# Tuning a nanobody against bacterial dihydrofolate reductase

The target was a bacterial dihydrofolate reductase, the enzyme that reduces dihydrofolate to tetrahydrofolate. The site lay on its C-terminal strands and neighboring loops.

Target sequence: MICLTVIVDENLAIGYENRLLAHIPEDLKHFKEVTSGKVVVMGYNTYLSLPPKSRPLPNRTNVVLTRKDIAIDGVTVKHSVEEVLDMIKEDYAGQEVIIMGGQSIYTQFMPYADKLYITHVFRKFKADAYFPEISPEWEITELKGKRINVSSEYPHVFATYEKK

Starting nanobody: QVQLVETGGGLVQAGGSLRLSCATSGFTFRRIYEGWYRQAPGKERELVASITRDRKIDYADSVKGRFTISRDNAKNTISLEMNSLKPDDTAVYYCNIFTLGRGIKSNWGQGTQVTVSS

A model of the two together, with the target as the first chain:
Amino acid sequence: MICLTVIVDENLAIGYENRLLAHIPEDLKHFKEVTSGKVVVMGYNTYLSLPPKSRPLPNRTNVVLTRKDIAIDGVTVKHSVEEVLDMIKEDYAGQEVIIMGGQSIYTQFMPYADKLYITHVFRKFKADAYFPEISPEWEITELKGKRINVSSEYPHVFATYEKK
Amino acid sequence: QVQLVETGGGLVQAGGSLRLSCATSGFTFRRIYEGWYRQAPGKERELVASITRDRKIDYADSVKGRFTISRDNAKNTISLEMNSLKPDDTAVYYCNIFTLGRGIKSNWGQGTQVTVSS
């Protein structure tokens, strides 16, 4: 099962100058709950954006998708979407595999996605990177965080999307 | 021009009742969440009651059995019936609606004051 996880603003913005738009402690906790014990797939720039102490992400199988011919300690490196899809089919059948960006990675994996874990921040940020448009075939099946997240510095809600 | 206008606030004695109404207009995007929140002086805004698109209703523990949220789609109103009011219910009450366009937006009214005297 291929799942995308992302934090977006009101316009589906995800980043500016290779940085997340905001640091939201409640989203960090939610991200850990969604991803712990699972395979996570990310682009090289997203991997480098992780704090050094959290690189690779602990308690998760880290996969980096890059065209570069490199090795990264503690990380599985793949060079194409097809290689990642083959890995998922061969080694992780029946498990959630979490795609965590950036923009190019979301765009490439959206056609294969079964579930979306989207944190919606109720702000408009300056941005140069965006999540793909969410087509009408996606339906919100769960909303979380409505009790505590309106008082956050960055008000937000956690939404789960599934195909109709 | 999305508008949410709360009415029905006021001063009431402890044990009394009030009915709040949120008149809604100007929505062009699908509404996926509707709720009432409150904020007492010096406190953070807190959820009181909510309805999701699938009609799942949620209440804060402090108001269960005393407050009832309802929606009238024909009149485009969301109401909060408040019974057995306590001084601790004194707050500004806000209507809140999430809409789904490209992303999710949160829309707030300007609030209505509820004051419960002992």

Numbering is sequential along each chain, not by an antibody scheme. All structures and outcomes here were computed predictions of the interface, not laboratory measurements.

Initially, the nanobody's CDR3 lay against target His120 and Phe122, while its CDR1, CDR2 and framework met the target from Leu143 to Ser151. Each variant was built on the current lead and compared with it.

## Variant 1

Y33F and L100P left predicted affinity about the same, so the starting design remained the lead. In CDR1, Phe33 kept the tyrosine's contact with target Leu143 but lost target Lys146. In CDR3, Leu100 had only grazed target Ile140 and Tyr161, so proline probably had little to give up.

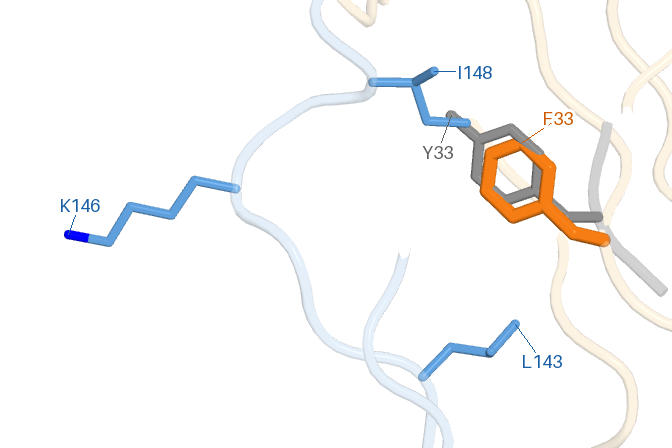
Y33F near target Leu143, Lys146 and Ile148, with the old side chain gray, the new one orange and target residues blue. Dashes in these pictures mark polar contacts in a single prediction; the description keeps to bonds found in a majority of the models.

## Variant 2

I32V, L100R and I104L were expected to enhance affinity and became the current lead. Arg100 hydrogen-bonded to the backbone of target Ser135 and Trp138 and leaned on target Tyr161. Arginine's long reach and multiple donors suit exposed backbone carbonyls. CDR3's Leu104 lost a backbone hydrogen bond to target His120 but, like Val32 in CDR1, settled against target Ile140. No change could be credited alone.

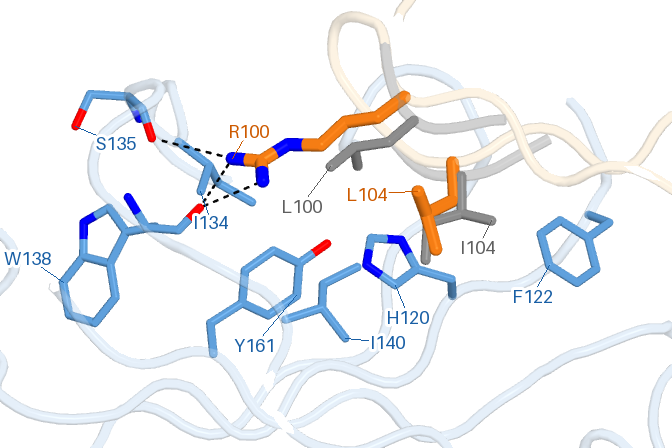
I104L and L100R with target His120, Phe122, Ser135, Trp138, Ile140 and Tyr161.

## Variant 3

With V32L, Y33I and Y59L, the modelled interaction got much weaker. Leu32 still touched target Ile140, but Ile33 no longer reached target Lys146, and CDR2 position 59 lost its hydrogen bond with target Arg147. Similar losses had been tolerated in variant 1, so they hardly explained the drop.

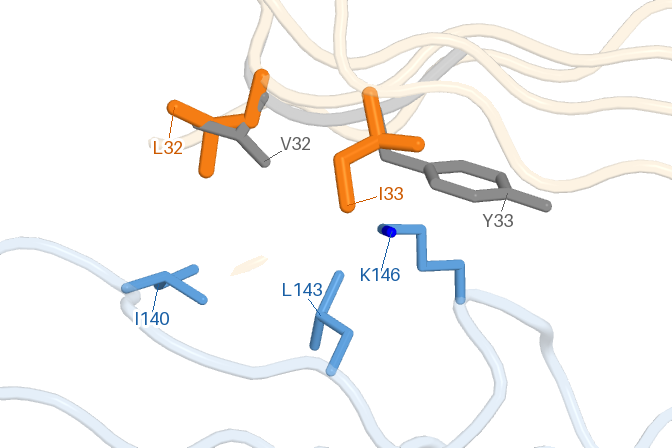
Y33I and V32L beside target Ile140, Leu143 and Lys146.

## Variant 4

Y33D with L104K gave a far poorer predicted binder, which the model could not place reliably. Tyr33 had rested on target Leu143 and Lys146, and Leu104 on target His120, Phe122 and Ile140. Putting charges against these largely nonpolar surfaces may have been costly, though either change could have been responsible.

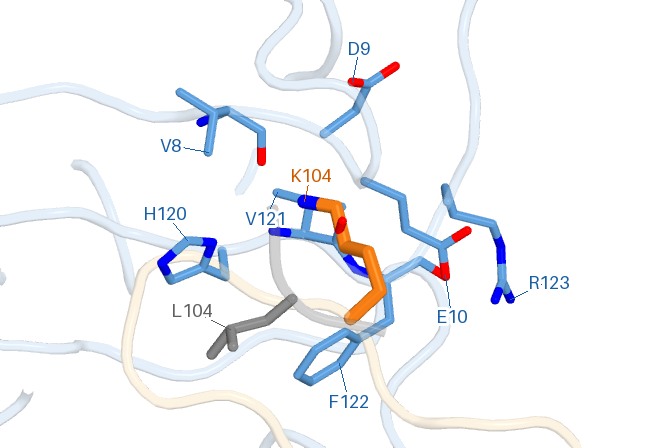
L104K laid onto the earlier design's pose, near target Glu10, His120 and Phe122.

## Variant 5

Y33G, R100L and L104I were predicted to bind more weakly. Gly33 gave up the tyrosine's contacts, and Leu100, lacking side-chain donors, could not keep arginine's hydrogen bonds. Ile104 regained its backbone bond to target His120 but left target Ile140, and apparently did not compensate.

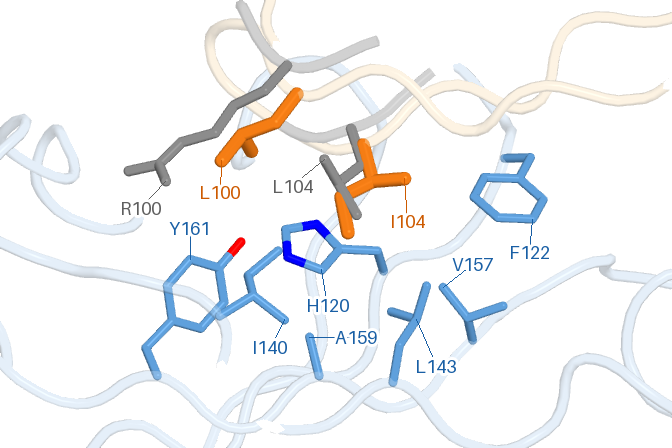
L104I and R100L among target His120, Phe122, Ile140 and Tyr161.

## Variant 6

T52L alone was expected to help, and it joined the lead. Thr52 in CDR2 had made no lasting contact, whereas leucine reached target Glu142 and Leu143, plausibly covering nonpolar surface there. The binder's hydrogen bonds also rearranged: Tyr33 now bonded to the backbone of target Lys146, framework Tyr37 moved to that of target Ile148, and framework Glu44 engaged target Ser151.

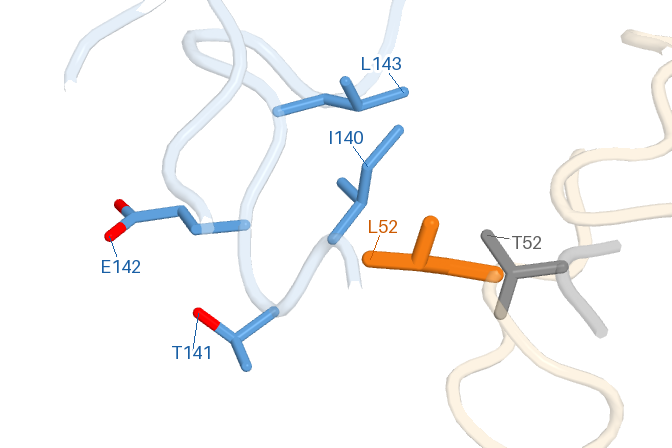
T52L alongside target Ile140, Thr141, Glu142 and Leu143.

## Variant 7

The combination of R30K, R53P and L104I was expected to reduce affinity. CDR1 position 30 stayed clear of the target. In CDR2, proline touched target Ile140 and Leu143 but sacrificed Arg53's salt bridge with target Glu139. Ile104 lost target Ile140, and the backbone contacts made by binder Tyr33 and Tyr37 disappeared, leaving several possible causes.

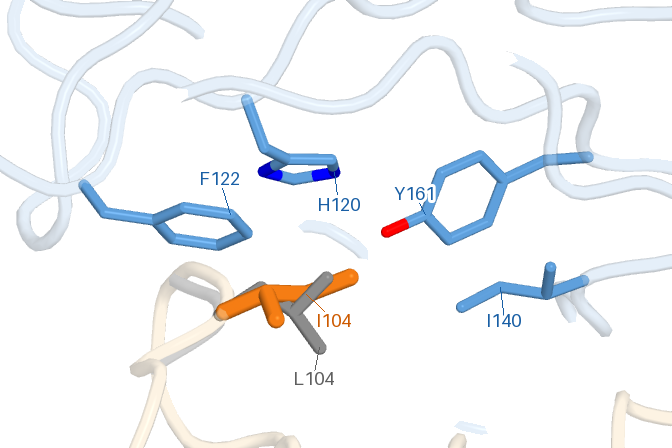
L104I near target His120, Phe122, Ile140 and Tyr161.

## Variant 8

G103N by itself made the modelled interaction much weaker. This CDR3 glycine had only brushed target Glu10 and Leu12. Asparagine added hydrogen bonds to target His120 and the backbone of target Asp9 and Glu10, yet binder Tyr33, Tyr37 and Glu44 lost theirs. The loop may have needed glycine's small size or backbone freedom to seat the rest of the nanobody.

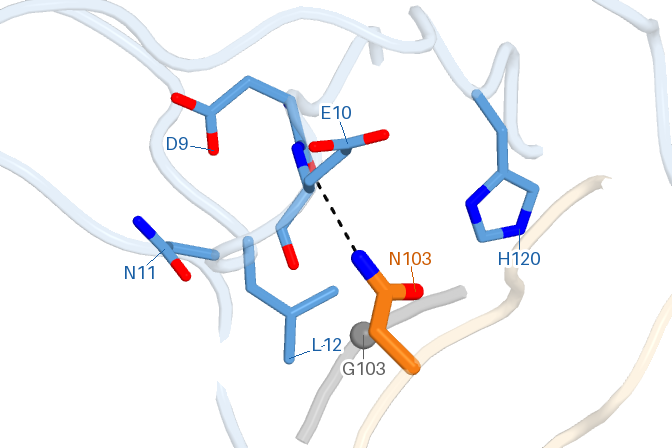
G103N with target Asp9, Glu10, Leu12 and His120.

## Variant 9

D58Y, L104I and S106G were predicted to bind far more weakly. In CDR2, Tyr58 scarcely met target Lys146, which aspartate had lain against. In CDR3, Gly106 lost most of serine's contact with target Phe122, and Ile104 again missed target Ile140. The hydrogen bonds from binder Tyr33, Tyr37 and Glu44 also went, suggesting widespread loosening.

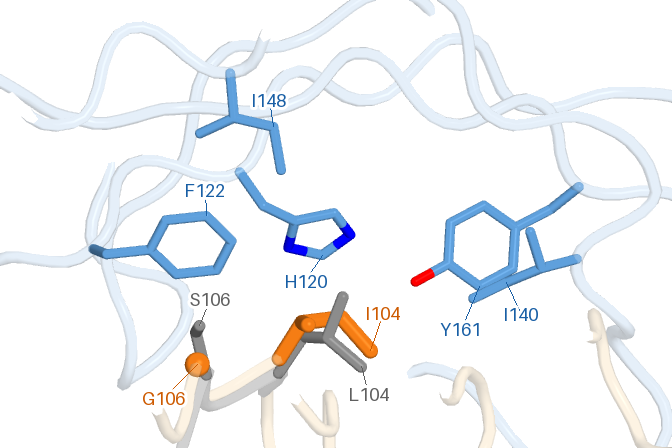
L104I and S106G near target His120, Phe122, Ile140 and Ile148.

## Variant 10

D54I with F98L produced a better predicted binder, which became the current lead. CDR2 position 54 did not engage the target before or after. In CDR3, Leu98 kept target Phe122 and Ile148 but lost target Val157, while binder Arg102 gained a salt bridge to target Glu133. The smaller hydrophobe may have let the loop settle, but neither change was tested separately.

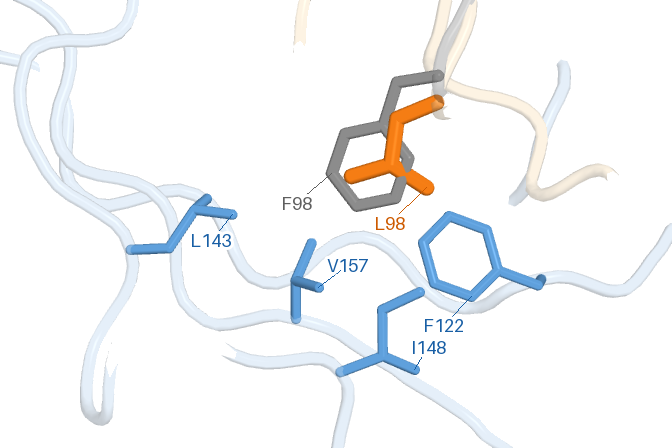
F98L among target Phe122, Leu143, Ile148 and Val157.

## Variant 11

V32M, L52W and R102N were expected to hurt binding. Trp52 spread over target Ile140 through Leu143 and reached Lys146, much more surface than leucine had covered. However, Asn102 lost the salt bridge to target Glu133, and Met32 lost valine's faint contact with target Ile140. The lost charge pair or tryptophan's bulk could have outweighed the extra coverage.

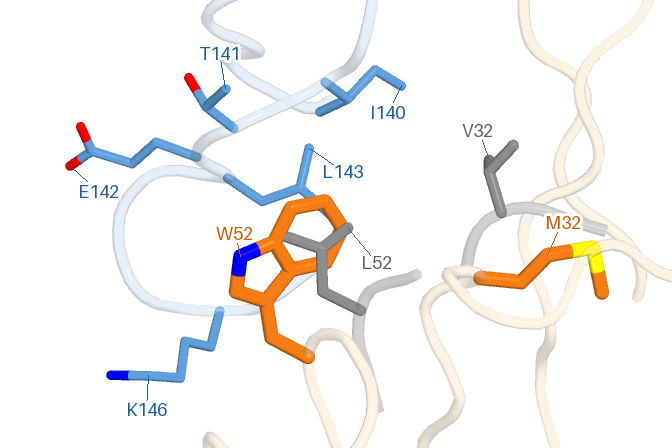
L52W and V32M beside target Ile140, Glu142, Leu143 and Lys146.

## Variant 12

Predicted affinity fell with R100Y and S106V. Arg100 had been hydrogen-bonding to the backbone of target Ile134, Ser135 and Trp138, whereas tyrosine bonded to that of target Ile140 instead. Val106 preserved the contact with target Phe122, making the lost arginine network the likelier cause.

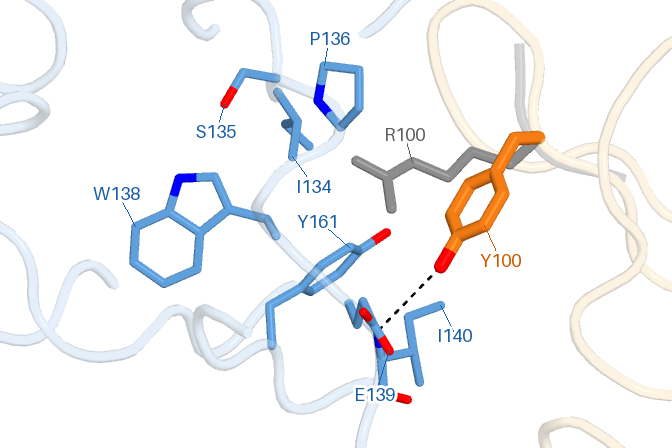
R100Y with target Ile134, Ser135, Trp138 and Ile140.

## Variant 13

R100N, K105I and S106W yielded a poorer predicted binder. Asn100, much shorter than arginine, lost touch with the target. In CDR3, Ile105 removed a like-charge approach to target Lys124 but mostly lost target Glu10. Trp106 extended beyond target Phe122 to Ile148, Val150 and Pro155, and the nanobody shifted, perhaps to accommodate it.

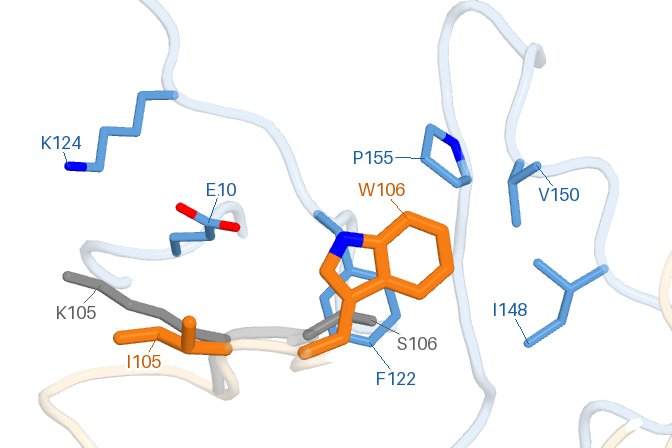
S106W and K105I near target Glu10, Phe122, Lys124, Ile148, Val150 and Pro155.

## Variant 14

V32P, R53A and K56R made no clear difference to predicted affinity, and the lead stood. Pro32 sat more closely on target Ile140. Ala53 gave up the salt bridge to target Glu139 but also escaped a like charge, target Lys164, and these effects may have cancelled. In CDR2, Arg56 approached the positive target Lys146, whereas lysine had skimmed target Thr141.

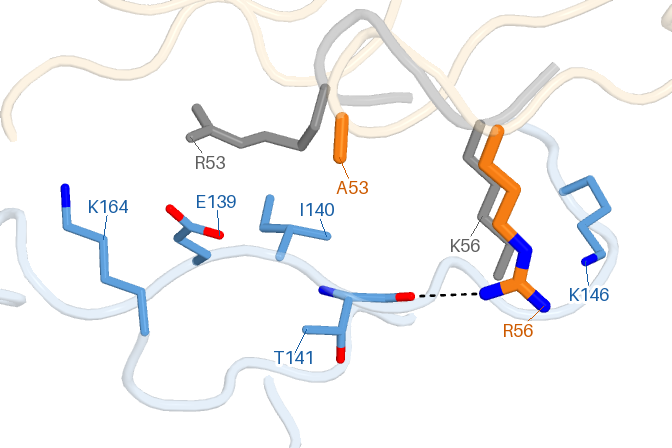
K56R and R53A with target Glu139, Thr141, Lys146 and Lys164.

## Variant 15

L52T, R100Q and L104I were expected to reduce affinity sharply. Thr52 lost target Glu142, reversing variant 6. Gln100 traded the backbone network for a hydrogen bond to target Tyr161, and Ile104 exchanged target Ile140 for Phe122. These losses probably added up.

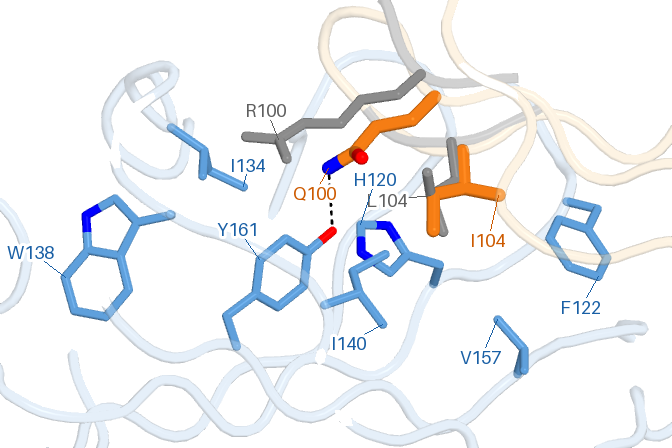
L104I and R100Q among target His120, Phe122, Ile134, Trp138, Ile140 and Tyr161.

## Variant 16

The modelled interaction got far weaker with N96S, R100K and G103D. CDR3 position 96 only grazed target Ile148 either way. Lys100 rested on target Tyr161 without arginine's hydrogen bonds, so positive charge alone did not reproduce them. Asp103 replaced the glycine and pressed against the similarly acidic target Glu10, while binder Arg102 lost its salt bridge.

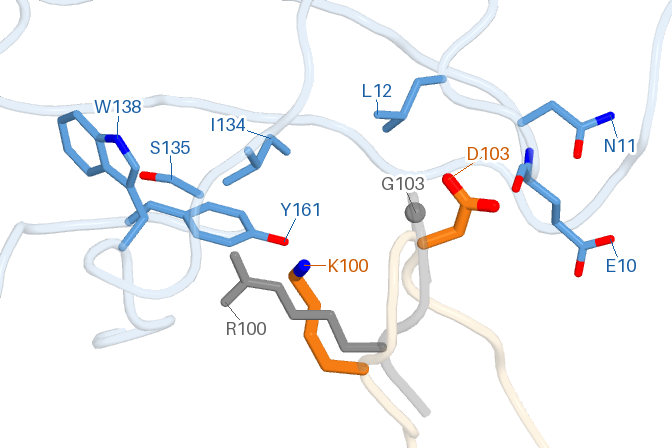
R100K and G103D near target Glu10, Leu12, Ile134, Ser135, Trp138 and Tyr161.

## Variant 17

Y33A, R55G and D58E were predicted to bind about as tightly as the lead and were not kept. Ala33 lost the hydrogen bond to target Lys146, Glu58 lost aspartate's salt bridge to it, and CDR2 position 55 remained out of contact. Binder Arg30 gained contacts with target Pro136 and Glu139, possibly compensating. Tyr33 was thus dispensable in this combination.

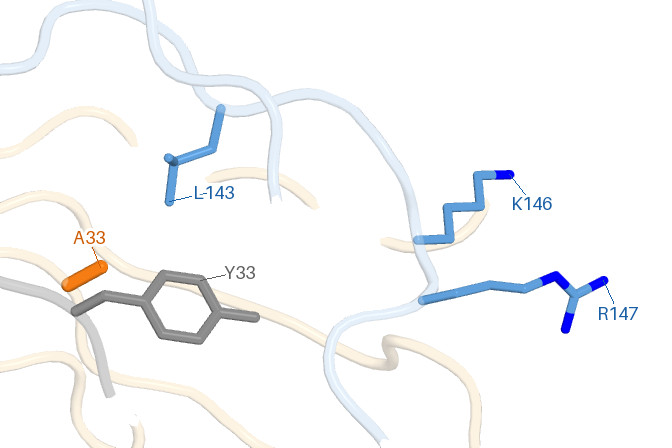
Y33A beside target Leu143, Lys146 and Arg147.

## Variant 18

L52V with S106T gave a much poorer predicted binder. Val52 touched target Leu143 rather than Glu142, Thr106 stayed on target Phe122, and binder Tyr37 lost target Arg147. A short, β-branched residue may have suited position 52 poorly, as threonine had, but these modest differences did not fully explain the drop.

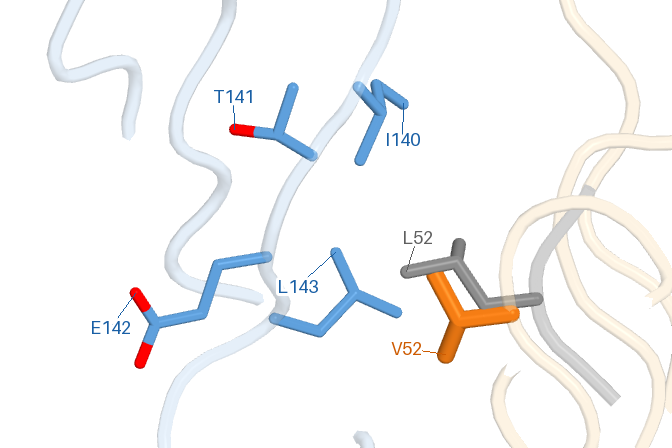
L52V alongside target Ile140, Thr141, Glu142 and Leu143.

## The overall best design

Variant 10 was the best, carrying I32V, T52L, D54I, F98L, L100R and I104L. It was predicted to bind far more tightly than the starting nanobody, with a confidently modelled interface.

Final sequence: QVQLVETGGGLVQAGGSLRLSCATSGFTFRRVYEGWYRQAPGKERELVASILRIRKIDYADSVKGRFTISRDNAKNTISLEMNSLKPDDTAVYYCNILTRGRGLKSNWGQGTQVTVSS

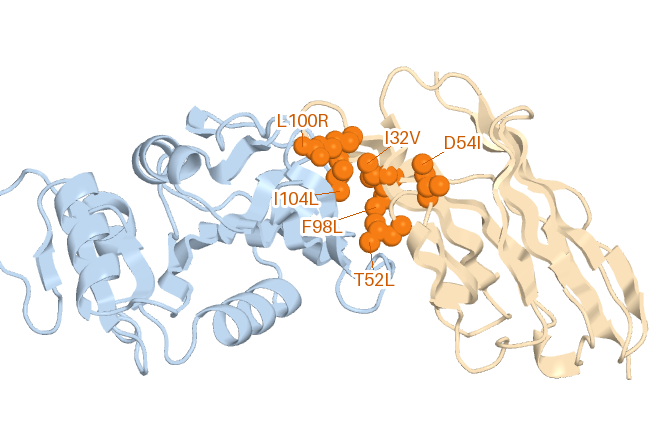
The final complex, with the target pale blue, the binder pale orange and side chains that differ from the start as orange spheres.

## What this target wanted from a binder

The predictions favored medium-sized hydrophobes at binder positions 52, 98 and 104. Leu52, against target Glu142, had the cleanest evidence. Leu98 covered target Phe122 and Ile148, and Leu104 met target His120 and Ile140, though both arrived with other changes.

They also favored Arg100, donating hydrogen bonds to the backbone of target Ile134, Ser135 and Trp138. Every variant that replaced it fared worse, although none changed it alone. Binder Arg102, paired with target Glu133, and a small Ser106 on target Phe122 looked worth keeping, as did framework Tyr37 and Glu44, which engaged target Ile148 and Ser151. Binder positions 32, 33, 53 and 58 tolerated some combinations.

The clearest thing to avoid was replacing binder Gly103. With less certainty, the predictions disfavored β-branched residues at 52 and 104, tryptophan at 52 or 106, and charges at 33 and 104 together. Extra local contacts did not raise predicted affinity when they came with losses elsewhere in the interface.